Tuning a minibinder against a Dysgonomonas surface antigen

The target is the opacity protein-like surface antigen from Dysgonomonas.

Target sequence: MKKGFLFIILISAITSNAFTQENKNSLQANVLYGSKIETVGFGLTFNLTGQKHEFSPSANFFLPKSGFKVTEINLDYHRLYGIKDRIKIFPIIGLALSNWNGDYVEDKTTKFGLNLGLGGRYNIDDRFHAGFQYKYSVMSNSGSQSAPMLTIGYKL

Starting minibinder sequence: LIEILIIIIIIYMSELSSLIEEANRLRKYIKKNPKGPNFKAAKKRLKQVEEMMYMTLMILMILFFLLGQEILREDQEEEEEEEEEEEEEEHN

Structure prediction before any mutation:
């Protein structure tokens, strides 16, 4: 019950923001490689984008490797710098939570950490952008990793 | 308001970190003691801790979103003030 209520509040806040603000929000698809899990992952990001600042919650899912499945949630901040009319670059600071799930029920480990990174984004047109990010996650246990990431976004 | 949201986020980050540590300790205990006298109690506690972790994470996501909206709102207000100043200078 409480889980559904919090989710509804989150969805309502996102929906209200998308219709009432002049910010350039976008929905983004991610393809990434995790150096510790040694496999490719896929995910979605919702970007809350202003002139100088961007807030980018994301969820990523890595393909299984060596008996482990990894899922992660990130709460990332980007400080945007425009270097050309269509190109922005940004340092990344954020929070990460990941679950490493083994084949057996008791092999689950939850990890919490910090993201540090850099990214760049090209505004293709009024609807689409494409980009690249390189993030390093410092995790509470073993599992710190670097993750190059390619992105394609749709502006809302 | 921004400063208050940051403090609250830090408090919930600390709570989430503590819950994660407890969950991992319980998982390790359950794995090592599958027929121990506290097996049922440990599994029950793990379920409770996992629910609290999820709830705390949802709260953090909401707070992160609210902080982001507030920072972006101030950024937009600064932009509007700069445009008004430029227009006044052009007319002078």
């Amino acid at each position: 019950m409480k889980k559904g209520f919090l989710f509804i509040i989150l969805i309502s806040a996102i929906t209200s923001n998308a219709f009432t603000q002049e910010n350039k929000n976008s929905l983004q698809a991610n393809v990434l490689y995790g150096s510790k899990i040694e496999t490719v992952g896929f995910g979605l990001t919702f970007n809350l984008t202003g002139q100088k600042h961007e807030f980018s919650p994301s969820a990523n899912f890595f393909l299984p490797k060596s008996g482990f499945k990894v899922t992660e949630i990130n709460l990332d901040y980007h400080r945007l710098y425009g270097i050309k009319d269509r190109i922005k670059i940004f340092p990344i600071i954020g929070l990460a939570l990941s679950n490493w799930n083994g084949d057996y029920v008791e092999d689950k480990t939850t990890k919490f950490g910090l993201n540090l990174g850099l990214g760049g984004r090209y505004n293709i047109d009024d609807r689409f952008h494409a980009g690249f990010q390189y993030k390093y996650s410092v995790m509470s246990n073993s599992g710190s990793q670097s993750a190059p990431m390619l992105t394609i976004g749709y502006k809302l | 308001l921004i400063e208050i949201l940051i403090i609250i986020i830090i408090i919930y980050m600390s709570e989430l970190s503590s819950l994660i540590e407890e969950a991992n300790r319980l998982r390790k205990y359950i794995k090592k003691n599958p027929k121990g006298p506290n097996f049922k109690a440990a599994k029950k506690r793990l379920k409770q801790v996992e629910e609290m972790m999820y709830m705390t994470l949802m709260i953090l996501m909401i707070l992160f979103f609210l902080l982001g909206q507030e920072i972006l709102r101030e950024d937009q207000e600064e932009e509007e003030e700069e445009e008004e100043e430029e227009e006044e200078e052009e007319h002078n």

All structures and binding changes here come from a computational model's assessment of predicted interfaces, not from measurement.

Q: What happens with Arg27→Lys in the binder's first helix and Leu60→Val in its second?

A: The variant scores below the reference, meaning the best design so far, which remains the starting sequence. Arg27 hydrogen-bonds to target Thr110 and rests against the similarly charged Lys108. In the variant, the binder sits differently, with Lys27 grazing target Asn141 and Val60 meeting target Leu95 instead of skimming Leu75. Losing the hydrogen bond may matter, but neither swap can be singled out.

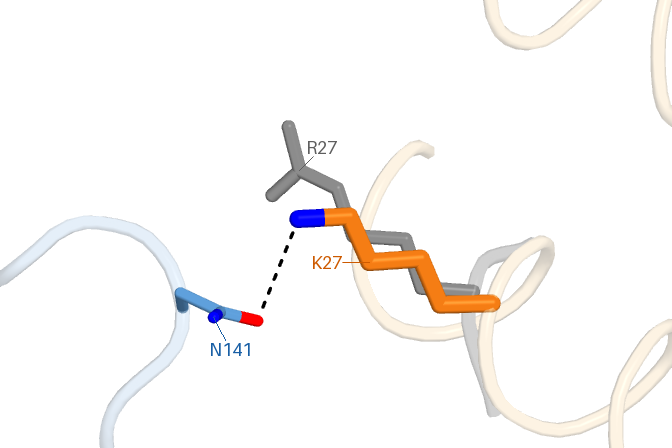
Arg27→Lys near target Asn141, with the old binder laid onto the new pose, the old side chain gray, the new one orange and the target blue. These views use one predicted model apiece and draw its polar contacts as dashes; some don't hold up in repeat predictions, and the text doesn't count them.

Q: How does Met58→Asn fare in the binder's second helix?

A: It is expected to hurt. Met58 lies against target Leu6, which the shorter, polar asparagine hardly reaches. A useful hydrophobic contact is probably lost, and methionine stays.

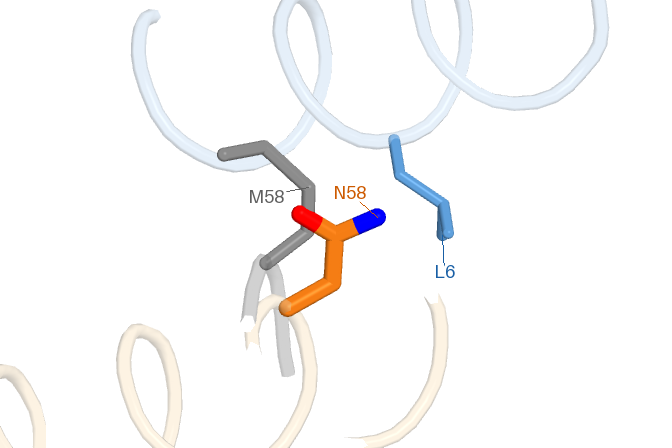
Met58→Asn beside target Leu6.

Q: What about a glutamine in each helix, Arg27→Gln and Phe64→Gln?

A: The pair ranks lower and is dropped. As the binder shifts, position 27 trades its hydrogen bond to target Thr110 for one to Asn141. Phe64 covers target strand residues Phe55, Leu75 and Asp76, whereas Gln64 meets Phe55 and Leu95. Binder Met13, Met53 and Leu57 find new contacts, but Ile20 and Asn24 let go of target Thr110, apparently a poor exchange.

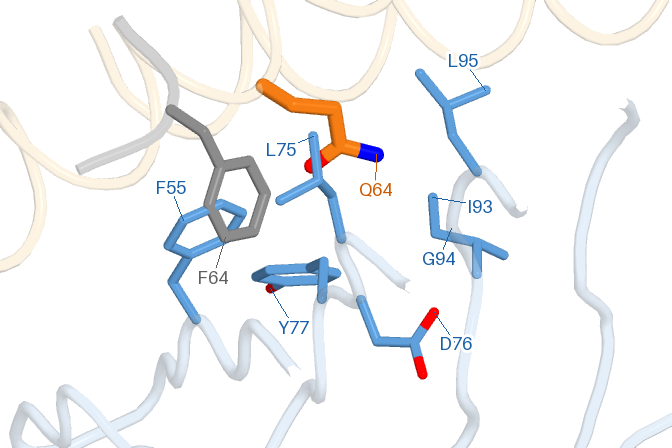
Phe64→Gln among target residues including Phe55, Leu75, Asp76 and Leu95.

Q: What do Leu60→Ile and Phe65→Met do in the second helix?

A: They score above the reference, and both are carried forward. Position 60 only brushes target Leu75 either way. Met65 keeps the ring's contacts with target Ile14 and Leu48, gives up Ala13, and adds Phe46 and Pro57. A flexible hydrophobic chain may fit well between the target's helix and strands, though neither swap is tested alone.

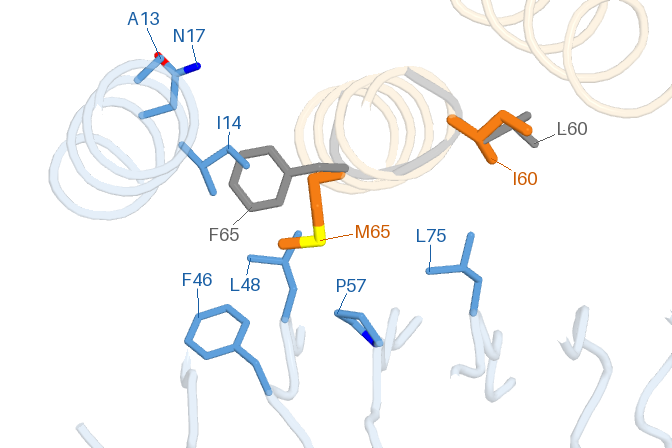
Phe65→Met and Leu60→Ile with target Ile14, Phe46, Leu48, Pro57 and Leu75.

Q: How does Leu16→Tyr in the first helix combine with Phe64→Trp and Glu79→Arg in the second?

A: The variant ranks far lower and is discarded. Tyr16 adds target Phe112, Trp64 adds target Ser56 and Pro57, and Arg79 leans more firmly on target Gln51. Meanwhile binder Met65, Gln69 and Leu72 lose target Phe46, Leu48 and Thr49, respectively. The bulkier side chains may unsettle their neighbors, but the contacts do not clearly explain so large a drop.

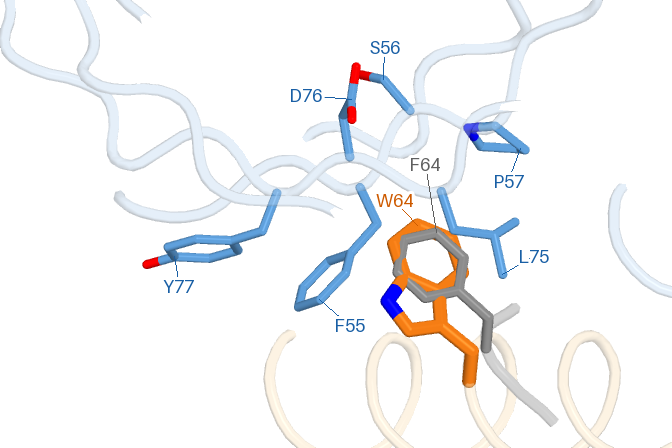
Phe64→Trp with target Phe55, Ser56, Pro57, Leu75 and Asp76.

Q: What does Leu72→Phe do, farther along the second helix?

A: It scores far below the reference and is not kept. Leu72 nestles among target Leu48, Thr49, Gly50, His53 and Phe55, where a short loop joins two strands. The ring retains most of these but loses Thr49. Binder Met65 also loses target Phe46, and binder Gln69 loses target Leu48 and a hydrogen bond to the Ile14 backbone. In this sequence, fitting the ring seems to disturb nearby packing.

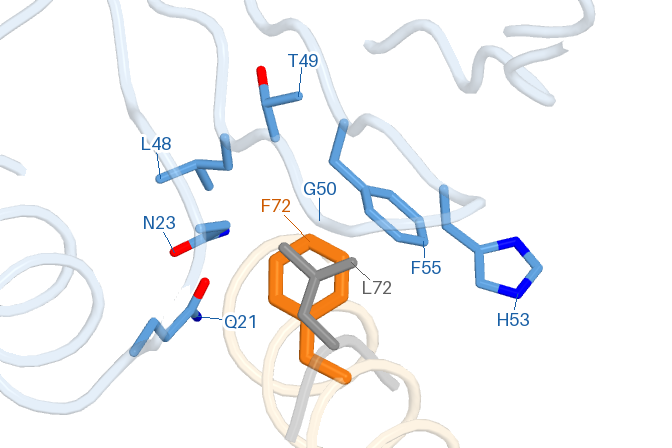
Leu72→Phe with target Leu48, Thr49, Gly50, His53 and Phe55.

Q: What if the first helix takes Ile20→Asn, Arg27→Gln and Lys31→Asn?

A: This is expected to hurt greatly, so the reference stands. There, Ile20 rests on target Thr110 and Phe112, Arg27 hydrogen-bonds to that threonine, and Lys31 forms a salt bridge with target Asp107. The variant cannot be placed reliably, perhaps because neutral amides supply neither the hydrophobic surface nor the charge.

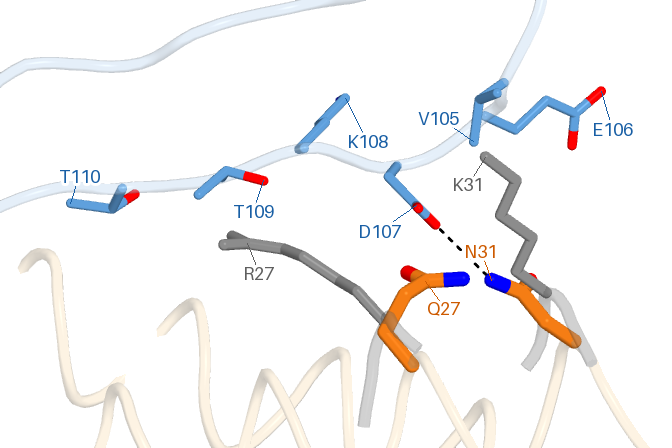
Arg27→Gln and Lys31→Asn near target Glu106, Asp107, Lys108 and Thr110.

Q: And if the second helix takes Glu51→Leu, Leu72→Ala and Glu78→Leu?

A: The variant ranks far lower, lacks a trustworthy pose and is set aside. In the reference, Glu51 only grazes target Lys3 and Glu78 has no consistent partner. Shrinking the well-surrounded Leu72 is therefore a plausible cause, although the other swaps may contribute.

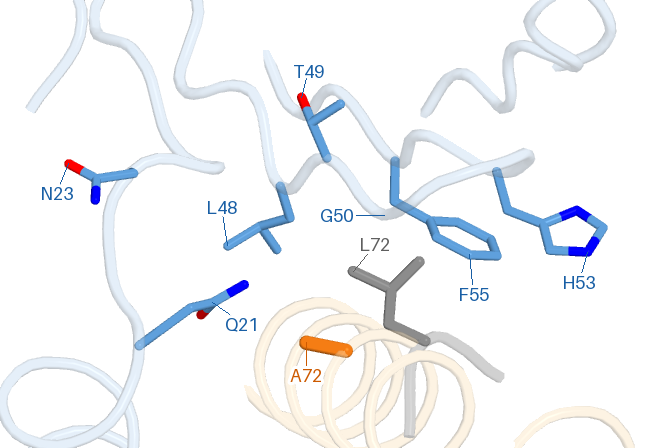
Leu72→Ala with target Leu48, Thr49, His53 and Phe55.

Q: What comes of Asp75→Glu, which lengthens a second-helix side chain by one carbon?

A: It is expected to help, and the variant becomes the reference. Asp75 rests only on target His53. Glu75 lies along the target loop of Gly50, Gln51 and Lys52, hydrogen-bonding to the backbone of Gln51, Lys52 and His53. Since the charge is unchanged, the gain probably comes from reach, letting the carboxylate meet backbone NH groups.

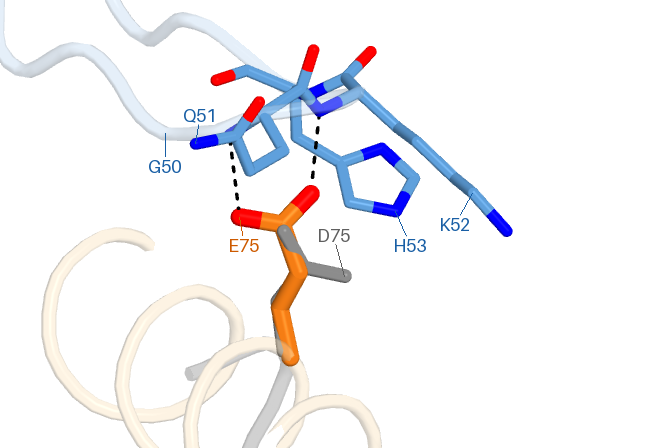
Asp75→Glu beside target Gly50, Gln51, Lys52 and His53.

Q: How do Leu57→Ala and Glu75→Trp fare in the same helix?

A: They score far below the reference and are dropped. Position 57 skims target Ile73 before and after. Trp75 settles against target His53, Phe55 and Tyr77, leaving the loop's hydrogen bonds behind, and the binder's first helix loses contacts too. The added aromatic packing apparently does not compensate.

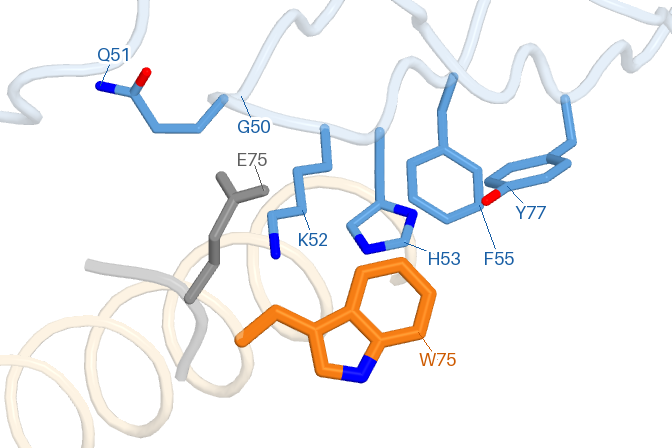
Glu75→Trp with target Gly50 through His53, Phe55 and Tyr77.

Q: What about Glu75→Leu alone?

A: It ranks far lower, so glutamate stays. Leucine's side chain cannot hydrogen-bond to the target loop, and the model finds no dependable placement for the binder. This single swap suggests that the glutamate's polar tip is an important anchor.

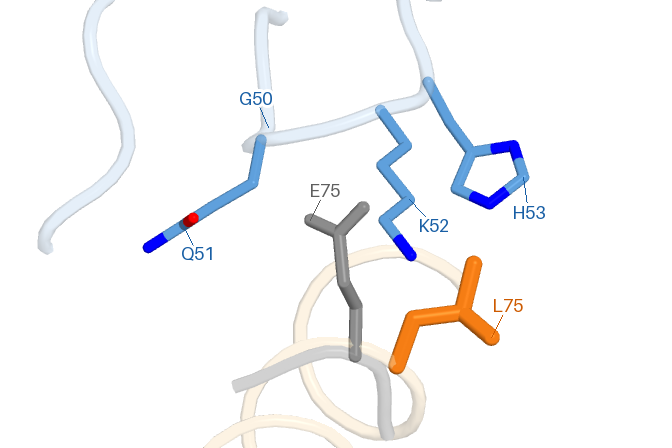
Glu75→Leu near target Gly50, Gln51, Lys52 and His53.

Q: What follows from Glu50→Lys, Arg73→Lys and Glu79→His, all in the second helix?

A: The set is expected to hurt badly and is not kept. Positions 50 and 73 lose faint contacts with target Lys108 and Gln21, and His79 hardly reaches target Gln51, where Glu79 rests. Binder Tyr54 and Met61 also lose target Lys3 and Leu75. These modest changes leave the size of the drop unexplained.

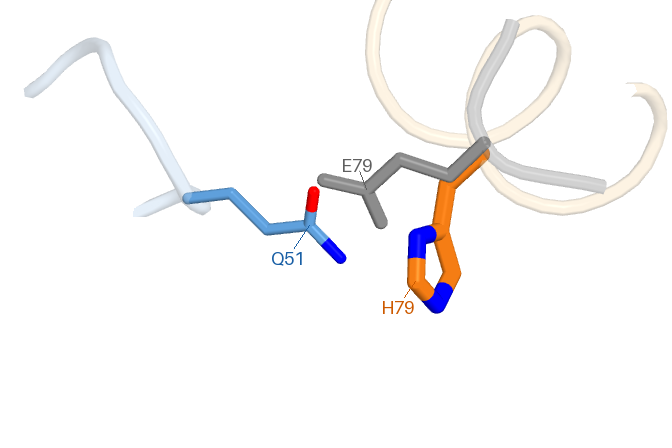
Glu79→His beside target Gln51.

Q: Where do Glu50→Asn, Glu75→Val and Glu79→Leu leave the design?

A: It scores below the reference, which stays unchanged. The binder adopts another pose, with Asn50 lacking a steady partner, Val75 against target Gln21, and Leu79 brushing target Gln21, Asn23 and Lys24. Valine cannot reproduce the glutamate's hydrogen bonds to the loop, which may contribute to the move.

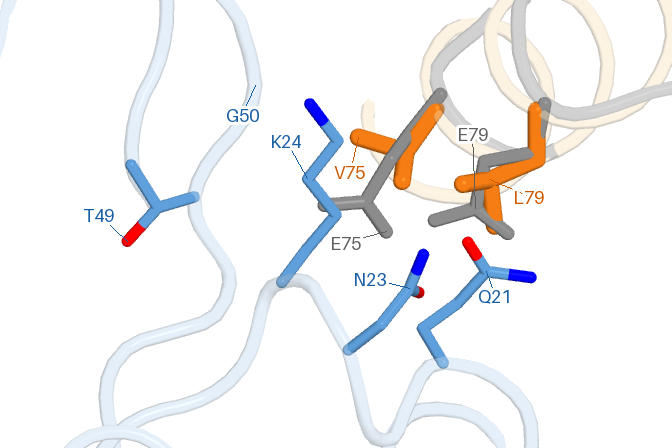
Glu75→Val and Glu79→Leu near target Gln21, Asn23 and Lys24, with the old binder laid onto the new pose.

Q: How does Lys31→Arg in the first helix work with Glu50→Arg and Glu75→Asp in the second?

A: The variant ranks far lower and is discarded. Arg31 preserves the salt bridge to target Asp107, and position 50 still grazes target Lys108, now with a like charge. Asp75 hydrogen-bonds to target His53 but misses the loop, while binder Ile20 and Asn24 lose target Phe112 and Thr110, respectively. The shorter reach at 75 is probably part of the cost.

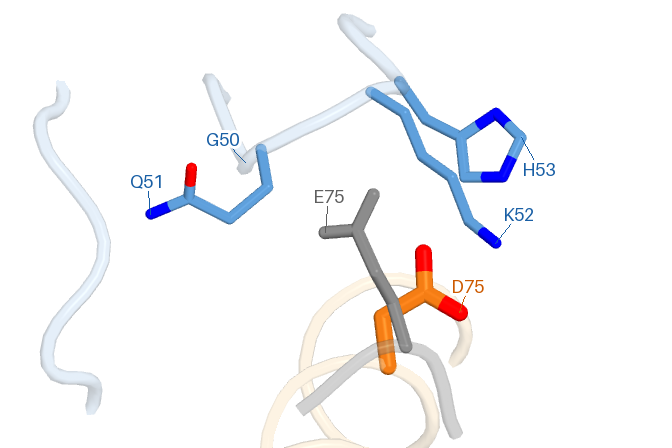
Glu75→Asp with target Gly50, Gln51, Lys52 and His53.

Q: What happens with Tyr54→Phe, Phe64→Tyr and Leu72→Phe along the second helix?

A: The variant scores above the reference and replaces it. Phe54 loosens the contact with target Lys3. Tyr64 keeps target Phe55, Leu75 and Asp76, adds Pro57, and hydrogen-bonds to the backbone of Ser56 and Asp76, as its new hydroxyl allows. Phe72 retains the leucine's partners, including target Thr49, and adds Gln21, Asn23 and Phe55.

Leu72→Phe scores far below the earlier reference on its own, so its effect seems to depend on its surroundings. Tyr64 or the inherited Glu75 may seat the helix to suit the ring, but no single swap can claim the gain.

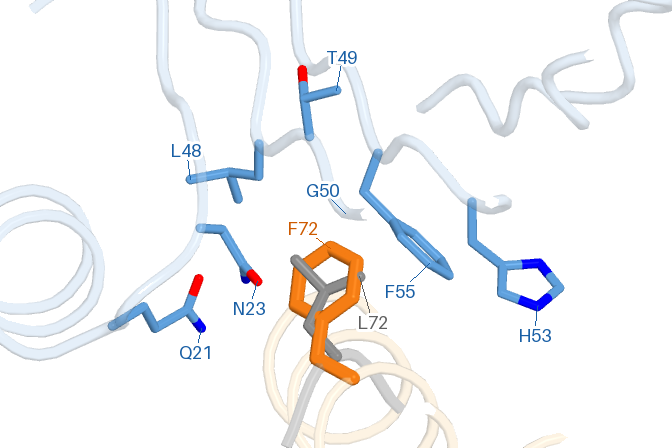
Leu72→Phe among target Gln21, Asn23, Leu48, Thr49, His53 and Phe55.

Q: What do Met13→Glu and Ser17→Asp in the first helix do alongside Met65→Asp in the second?

A: They are expected to hurt severely and are dropped. In the reference, Met13 lies on target Leu95 and Phe112, Ser17 brushes that same ring, and Met65 meets target Ile14 and Leu48. No reliable complex emerges for the variant, plausibly because burying charges against these oily surfaces strips away water without offering polar partners.

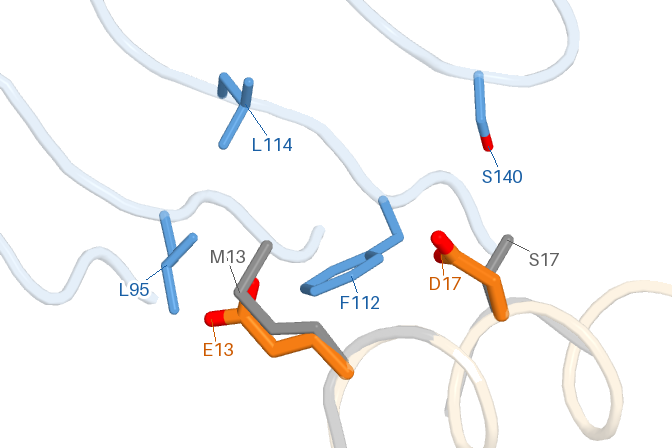
Met13→Glu and Ser17→Asp near target Leu95, Phe112 and Leu114, with the variant laid onto the earlier design's pose.

Q: How about Ile60→Glu, Tyr64→Phe and Ile71→Leu in the second helix?

A: This ranks far lower and is not kept. Leu71 preserves the contacts with target His53 and Phe55. Phe64, however, loses target Pro57 and the backbone hydrogen bonds, and Glu60 brings a charge near target Leu95. Either could outweigh the gains elsewhere, including a salt bridge from binder Glu51 to target Lys3.

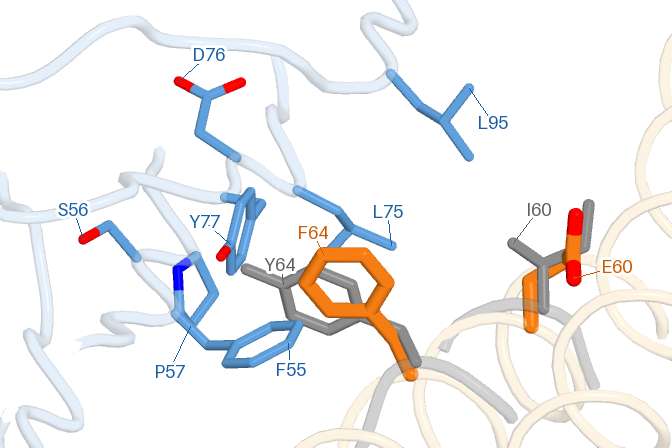
Tyr64→Phe and Ile60→Glu with target Phe55, Ser56, Pro57, Leu75, Asp76 and Leu95.

The best design overall carries Tyr54→Phe, Leu60→Ile, Phe64→Tyr, Phe65→Met, Leu72→Phe and Asp75→Glu. It ranks far higher than the start, and its interface is predicted with confidence.

Final sequence: LIEILIIIIIIYMSELSSLIEEANRLRKYIKKNPKGPNFKAAKKRLKQVEEMMFMTLMIIMILYMLLGQEIFREEQEEEEEEEEEEEEEEHN

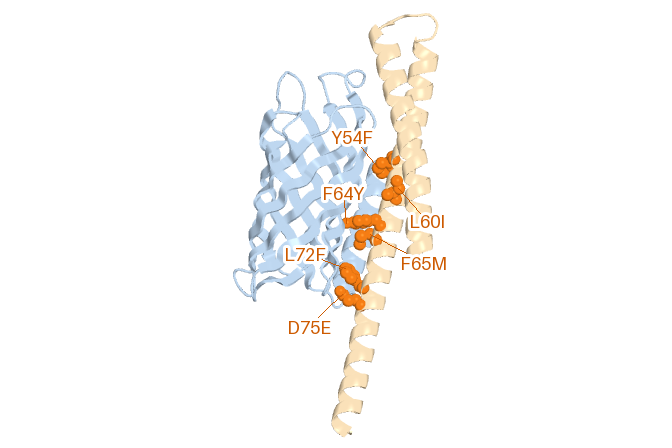
The final complex, with the target pale blue, the binder pale orange and side chains that differ from the start as orange spheres.

The predictions favor a hydrophobic binder face with polar groups that reach the target's backbone. The clearest preference is glutamate at binder position 75, long enough to hydrogen-bond to the target loop at Gln51 and Lys52. Variants with aspartate, leucine, valine or tryptophan there all rank lower. The favored combination also has tyrosine at 64, covering target Phe55 and Leu75 while bonding to the Ser56 and Asp76 backbone, and methionine at 65 against target Ile14 and Leu48. Position 72 appears to need a large hydrophobic side chain, with the choice of leucine or phenylalanine depending on its neighbors.

On the first helix, the predictions favor keeping hydrophobic Met13 and Ile20 against target Phe112, Asn24 and Arg27 hydrogen-bonded to target Thr110, and a positive charge at 31 beside target Asp107, though none is tested alone. They disfavor replacing binder Met58 with a short polar residue, combinations that put acids against the target's hydrophobic patches, and added bulk that comes at the expense of neighboring contacts.